# Side-chain swaps in a minibinder against ferrous iron transport protein A

The target was ferrous iron transport protein A from *Corynebacterium*.

Target sequence: MVEQSGSGDVGHPDPVPLYSLKAGSGGVMVRAGSEPRLRRRLAELGFRNGSRIEVVQTCSGGARIVRIGQSRYALDKRTATDIYVG

Starting binder sequence: MKKKRPVAIYDEDDKLLAEMEMEIEKGDKMKTFLSNGKKLLNSYNIKSIEEKELEKGIYYRVTVELEQ

This is the structural model for those sequences.
Amino acid sequence: MVEQSGSGDVGHPDPVPLYSLKAGSGGVMVRAGSEPRLRRRLAELGFRNGSRIEVVQTCSGGARIVRIGQSRYALDKRTATDIYVG
Amino acid sequence: MKKKRPVAIYDEDDKLLAEMEMEIEKGDKMKTFLSNGKKLLNSYNIKSIEEKELEKGIYYRVTVELEQ
């Protein structure tokens, strides 16, 4: 057991917002926001826990173009910030 | 390296929803635009992507319709 309190580098890193990823990188969605209605809407659109999301482009203004399977989505900044990947 | 261009996204009532710079082509098959306005996610189907000329160069006008 090894823990470093206060550093944030303990065990597995926390999931990060999709917004923080660079173009060409990706991750597996592990959660989206805390609001159940928002999570349900995202799931209906293909953004579910376990979905592999690739960031295709980062756009000025904070938008992200992402890909899930063969589908591409343009996400505004707020939406891209609400989705977390690990 | 592809060049990012200005893109303006409008609903069917010609209301501007978003502006961004991104790599895009006239025939792009992007599926949808998601906007988390007022903390409620709106999903829009992309109806068209039109190449337009501005004073300074080419921009793309994207028309979307709200998905029910």
């Amino acid at each position: 057991m090894v823990e470093q309190s206060g550093s944030g580098d303990v065990g597995h890193p926390d999931p990060v917002p999709l917004y923080s990823l660079k173009a060409g990188s990706g991750g597996v969605m592990v959660r989206a926001g805390s609001e159940p209605r928002l999570r349900r809407r995202l799931a209906e659109l293909g953004f579910r826990n376990g979905s592999r999301i690739e960031v295709v482009q980062t756009c000025s203004g904070g938008a992200r173009i992402v890909r899930i399977g063969q589908s591409r989505y343009a996400l505004d900044k707020r939406t891209a910030t609400d989705i977390y990947v690990g | 390296m592809k060049k990012k261009r200005p893109v303006a996204i409008y609903d069917e009532d010609d209301k501007l929803l978003a502006e961004m710079e991104m790599e895009i082509e006239k025939g792009d098959k992007m599926k949808t635009f998601l906007s988390n306005g007022k903390k409620l996610l709106n999903s829009y189907n992309i109806k068209s992507i039109e190449e337009k000329e501005l004073e300074k160069g080419i921009y793309y006008r994207v028309t979307v319709e709200l998905e029910q």

All structures and effects on binding described here were computed predictions, not measurements.

## 1. Glutamate 21 to aspartate and leucine 34 to proline

Carrying glutamate 21 to aspartate and leucine 34 to proline, the binder was predicted to attach far less firmly than the starting design, the first baseline. Binder Glu21 had made backbone hydrogen bonds with target Ser60. Binder Leu34 had made them with target Ala74 and Asp76, while packing against Leu45, Phe47 and Leu75. The variant could not be placed reliably. Proline lacks an amide hydrogen and may have broken the strand pairing, but neither swap was tested alone.

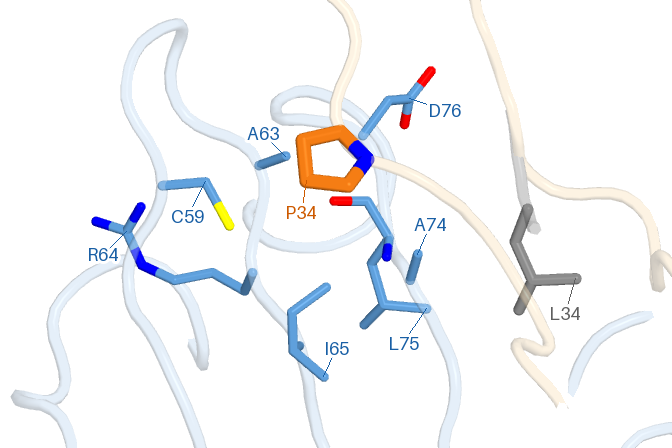
Leucine 34 to proline overlaid on the earlier pose, with the old side chain gray, the new one orange and target residues, including Ala74, Leu75 and Asp76, blue. These views use one predicted model apiece and draw its polar contacts as dashes; only those that persist from model to model count as bonds in the text.

## 2. Methionine 20 to isoleucine

The methionine 20 to isoleucine variant was expected to bind worse. On the binder's second strand, Met20 had rested against target Cys59 and Ala63. No dependable pose emerged, but a shorter, branched side chain might not reach that patch as flexible methionine did.

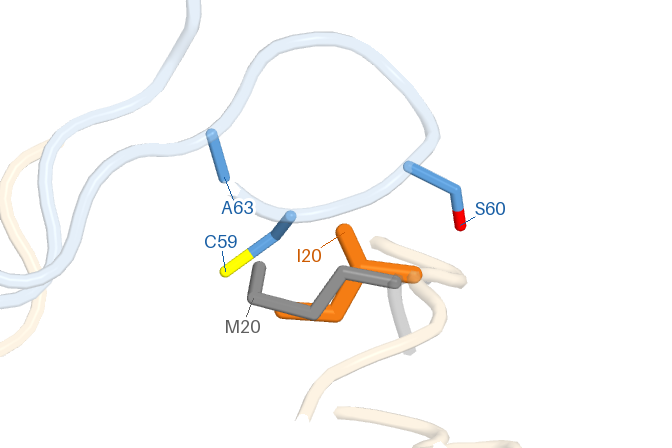
Methionine 20 to isoleucine beside target Cys59, Ser60 and Ala63.

## 3. Aspartate 28 to glutamine

The prediction for aspartate 28 to glutamine was impaired binding. Asp28, in a binder loop, had formed a salt bridge with target Arg72. Losing the negative charge was a plausible cause, although the variant's placement was uncertain.

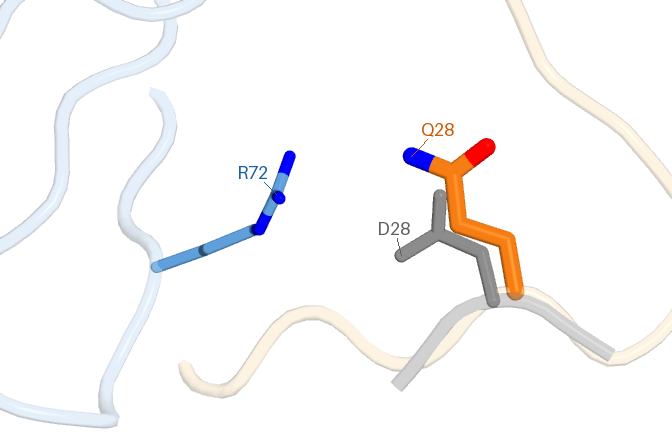
Aspartate 28 to glutamine near target Arg72.

## 4. Asparagine 36 to proline

Computed affinity after asparagine 36 to proline stood below the baseline's. On the binder's third strand, Asn36 had hydrogen-bonded through its backbone to target Asp76, Arg78 and Thr79. Proline kept no lasting contact, and the backbone bond to target Ala74 passed from binder Thr32 to Lys31. The rigid ring probably disturbed this end of the strand.

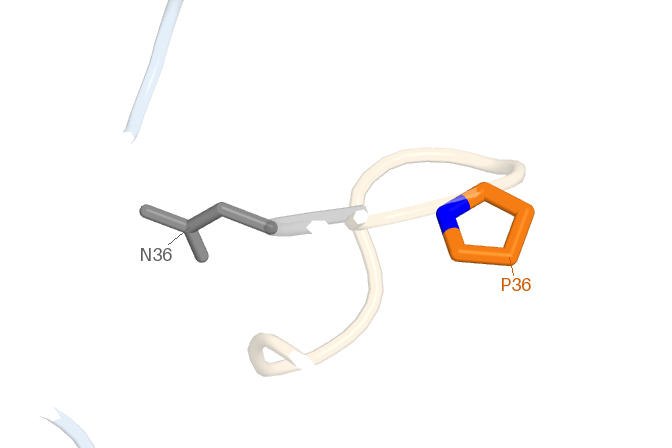
Asparagine 36 to proline, with the old binder overlaid on the new pose and no target residue near enough to draw.

## 5. Serine 43 to arginine

With serine 43 to arginine, predicted affinity sank below the baseline. Ser43, on the binder's fourth strand, had only grazed target Arg41 and Leu45. The variant had no trustworthy pose, perhaps because its new positive charge repelled target Arg41.

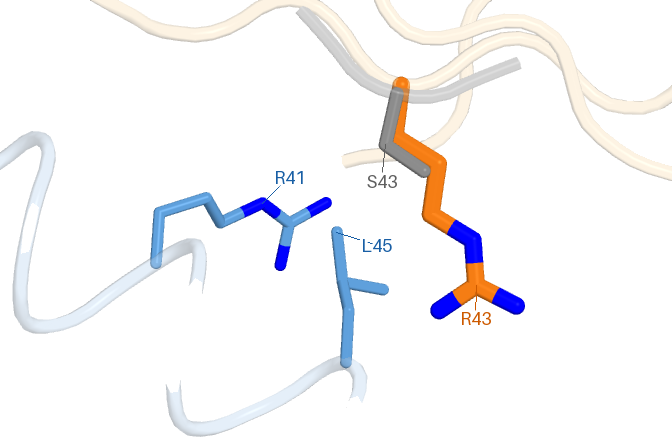
Serine 43 to arginine beside target Arg41 and Leu45.

## 6. Phenylalanine 33 to valine and lysine 38 to proline

Carrying phenylalanine 33 to valine and lysine 38 to proline, the binder was predicted to attach more firmly, and both swaps entered the baseline. Binder Phe33 had lain against target Ala74 and Asp76. Val33 paired with their backbones and packed against target Leu45 and Leu75, a role previously held by binder Leu34. Binder Lys31 also replaced Thr32 in bonding to target Ala74, suggesting that the strand had slid by one residue. The salt bridge from binder Asp28 was lost.

Binder loop position 38 made no stable contact with either side chain. Proline could still have shaped the loop, so neither swap could take sole credit.

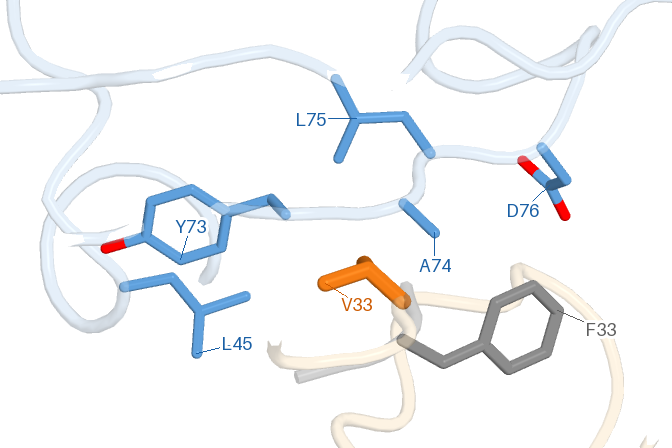
Phenylalanine 33 to valine among target Leu45, Ala74, Leu75 and Asp76.

## 7. Methionine 30 to glutamate

Modelling methionine 30 to glutamate gave severely impaired binding. Met30, in a binder loop, had nestled against target Ile65, Arg72 and Ala74. The variant found no convincing pose. Despite the nearby arginine, burying a carboxylate on this largely nonpolar patch was probably costly.

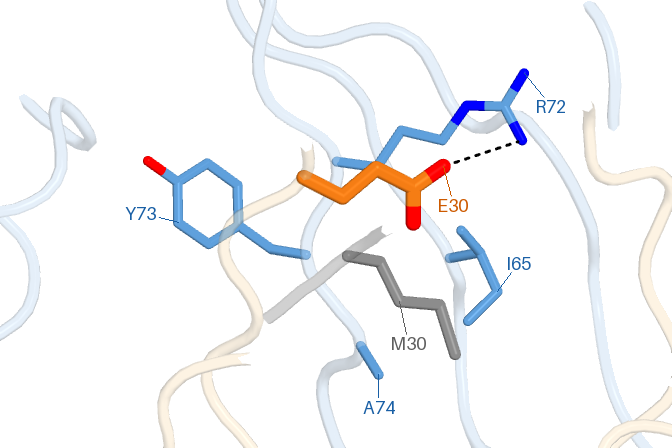
Methionine 30 to glutamate near target Ile65, Arg72, Tyr73 and Ala74.

## 8. Lysine 31 to leucine

The computed result for lysine 31 to leucine was greatly weakened binding. Binder Lys31 had paired with the backbone of target Arg72 and Ala74 and leaned on Tyr73. Leucine can form the same backbone bonds, so lysine's long, unbranched side chain may have suited the aromatic ring better. No reliable pose was available to check this.

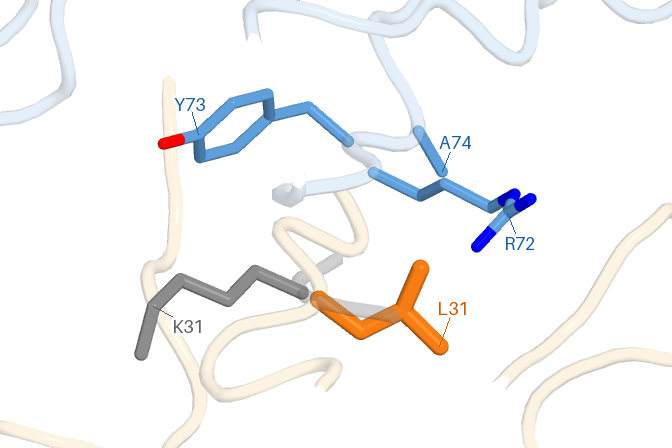
Lysine 31 to leucine alongside target Arg72, Tyr73 and Ala74.

## 9. Serine 43 to valine

Predicted affinity after serine 43 to valine stood far above the baseline's, and the swap was kept. Where serine had merely brushed target Arg41 and Leu45, valine packed against both. Binder Met30 and Lys39 gained contacts, while Leu40 and Leu41 lost some. Unlike polar serine or charged arginine, a compact hydrophobic group probably matched the target's leucine and the aliphatic stem of its arginine.

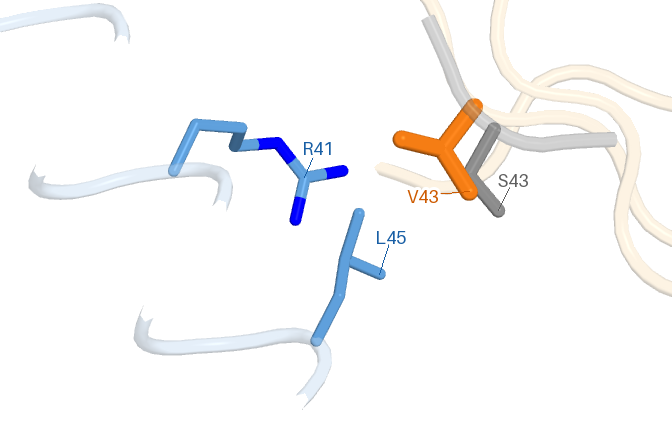
Serine 43 to valine beside target Arg41 and Leu45.

## 10. Glutamate 21 to asparagine

With glutamate 21 to asparagine, modelled affinity stayed about level, and the baseline was unchanged. In this baseline, binder Glu21 had only skimmed target Cys59 and Ser60. Asn21 hydrogen-bonded to Ser60 through its backbone, an interaction that needs no particular side chain.

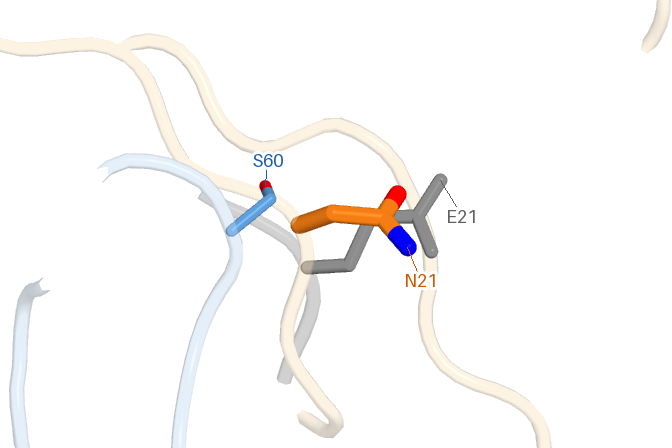
Glutamate 21 to asparagine near target Ser60.

## 11. Methionine 22 to alanine

Carrying methionine 22 to alanine, the binder was expected to attach about as firmly, and the swap was not kept. Met22, on the second strand, had packed against target Ile65, whereas alanine scarcely reached Gln57, Cys59 and Ile65. That packing seemed dispensable, although renewed contact between binder Leu40 and target Arg37 may have compensated.

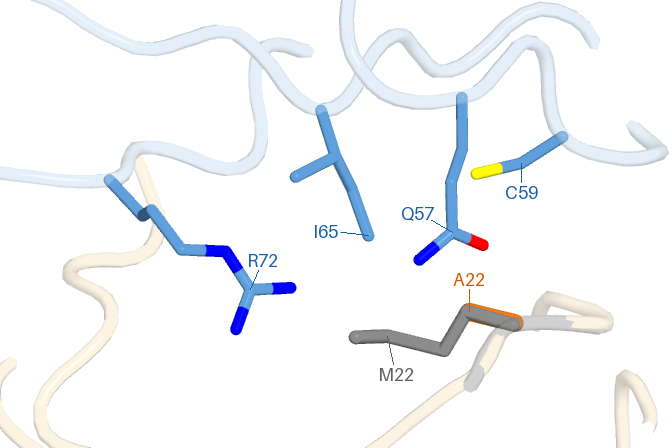
Methionine 22 to alanine with target Gln57, Cys59, Ile65 and Arg72.

## 12. Glutamate 67 to tyrosine

The glutamate 67 to tyrosine variant was predicted to bind worse. Glu67, near the binder's C-terminus, had formed a salt bridge with target Arg41, while tyrosine found no steady partner. Binder Lys39 also left target Glu35 and lay close to Arg41, so an attraction appeared to have given way to a repulsion.

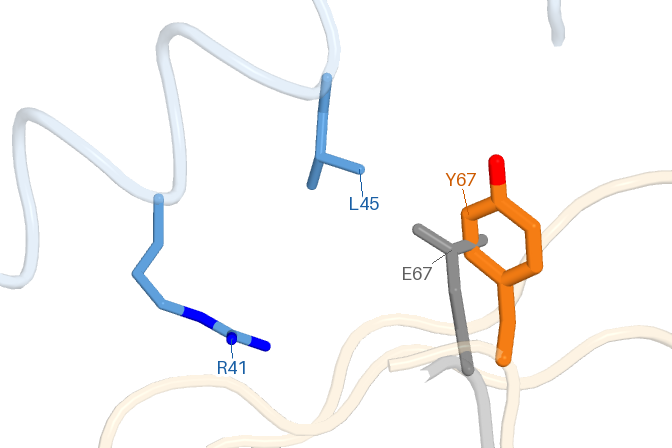
Glutamate 67 to tyrosine near target Arg41 and Leu45.

## 13. Aspartate 28 to tryptophan and glycine 37 to tyrosine

The prediction for aspartate 28 to tryptophan with glycine 37 to tyrosine was sharply impaired binding. In this baseline, binder Asp28 had again paired with target Arg72, and the backbone of binder Gly37 had bonded to target Arg78. The variant's pose was unresolved. Lost charge, lost glycine flexibility or added bulk in either loop could have been responsible.

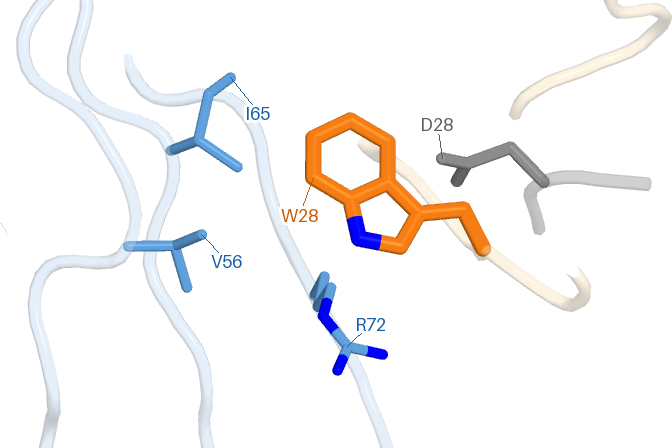
Aspartate 28 to tryptophan near target Val56, Ile65 and Arg72.

## 14. Leucine 34 to tyrosine

Modelled affinity after leucine 34 to tyrosine stood below the baseline's. Binder Leu34 had packed against target Asp76, but tyrosine made only glancing contact with Asp76 and Thr79. Binder Thr32 settled against target Ala74, while binder Met30 lost touch with target Tyr73 and Ala74. The larger ring may have unsettled the strand.

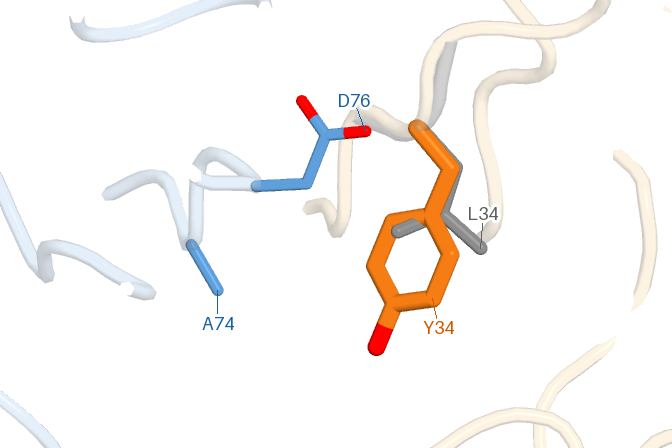
Leucine 34 to tyrosine beside target Ala74 and Asp76.

## 15. Valine 33 to tyrosine

With valine 33 to tyrosine, expected affinity fell below the baseline. Binder Tyr33 lay against target Ala74 and Asp76 as phenylalanine had, without valine's backbone pairing or its packing against target Leu45 and Leu75. Binder Met30 also came away from target Ile65, Arg72 and Tyr73. Both aromatic residues thus seemed less suited to this position than valine.

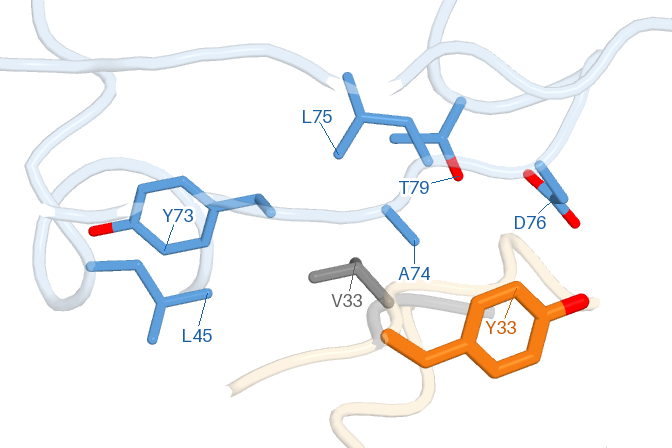
Valine 33 to tyrosine among target Leu45, Ala74, Leu75 and Asp76.

## 16. Threonine 32 to isoleucine

Carrying threonine 32 to isoleucine, the binder was predicted to attach more firmly, and it became the baseline. Both side chains lay only lightly against target Ala74. Binder Leu40 regained target Arg37, while binder Met30 lost target Tyr73 and Ala74. These contacts did not clearly explain the gain.

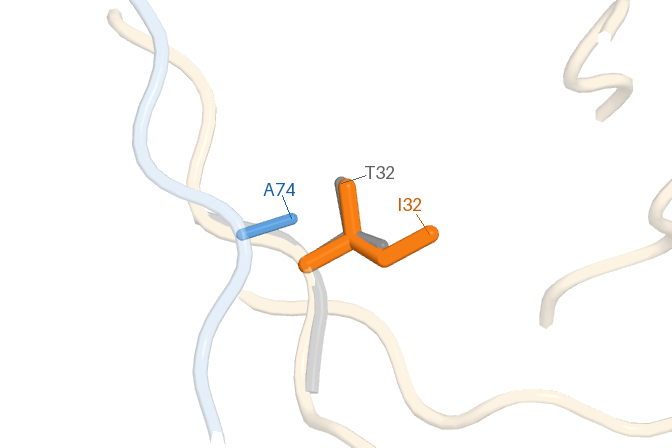
Threonine 32 to isoleucine near target Ala74.

## 17. Methionine 20 to glutamine

The methionine 20 to glutamine variant was computed to bind worse. Glutamine retained contact with target Cys59 and Ala63, reached Gly61 and hydrogen-bonded to the Ala63 backbone. Binder Asp28 recovered its salt bridge, but Met22, Lys39 and Val43 lost packing against target Ile65, Glu35 and Arg41, respectively. Together with the isoleucine result, this suggested a preference for a side chain both flexible and nonpolar.

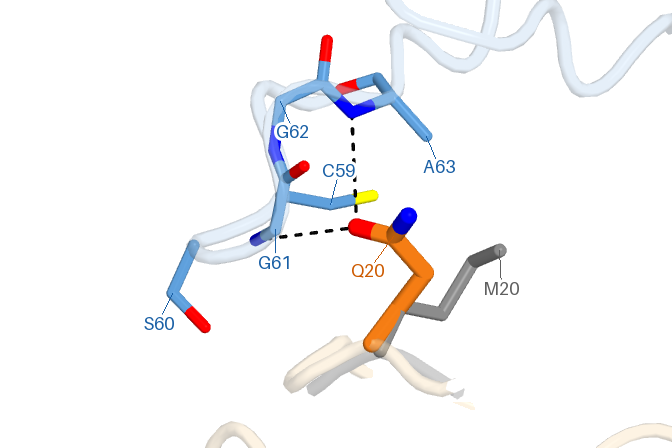
Methionine 20 to glutamine beside target Cys59, Gly61 and Ala63.

## 18. Glutamate 21 to arginine

The prediction for glutamate 21 to arginine was essentially unaltered binding, so the baseline stayed. Here both residues packed against target Ser60 and made the same backbone hydrogen bonds with it. Reversing the charge probably mattered little because the main chain supplied those bonds.

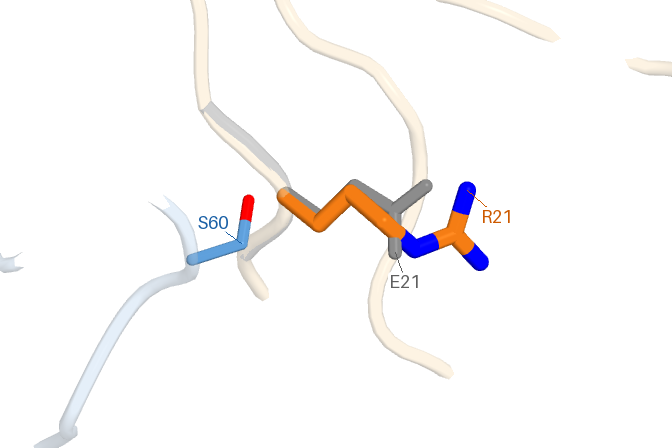
Glutamate 21 to arginine near target Ser60.

## What the target wanted from a binder

The best design was variant 16, combining threonine 32 to isoleucine, phenylalanine 33 to valine, lysine 38 to proline and serine 43 to valine. It was predicted to bind far better than the start, with a confidently modelled interface.

Final binder sequence: MKKKRPVAIYDEDDKLLAEMEMEIEKGDKMKIVLSNGPKLLNVYNIKSIEEKELEKGIYYRVTVELEQ

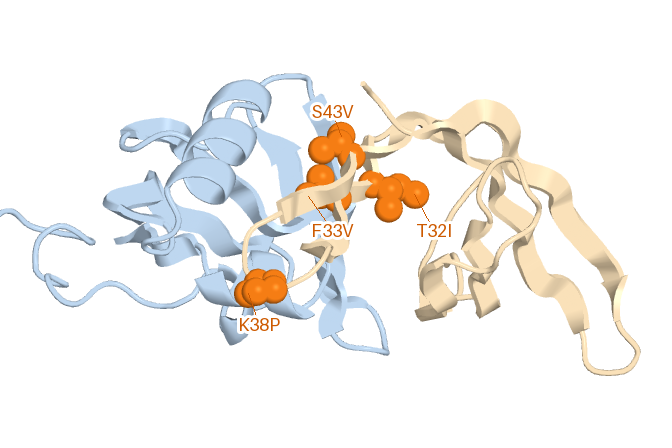
The final complex, with the target pale blue, the binder pale orange and side chains that differ from the start as orange spheres.

The predictions favored a binder strand paired with target Arg72, Ala74 and Asp76, carrying long lysine at 31, isoleucine at 32, compact valine at 33 and leucine at 34. Around it, they favored flexible, nonpolar methionines at binder positions 20 and 30. Against the target helix bearing Arg41 and Leu45, where binder Leu41 also packed, they preferred a small hydrophobic residue at 43 and a negative charge at 67. Binder positions 21 and 22 tolerated the swaps tried.

On the binder, the predictions disfavored proline within the pairing strand, aromatic rings at 33 or 34, a negative charge at 30, a positive charge at 43, and removal of the acidic side chains at 28 and 67 that faced target arginines.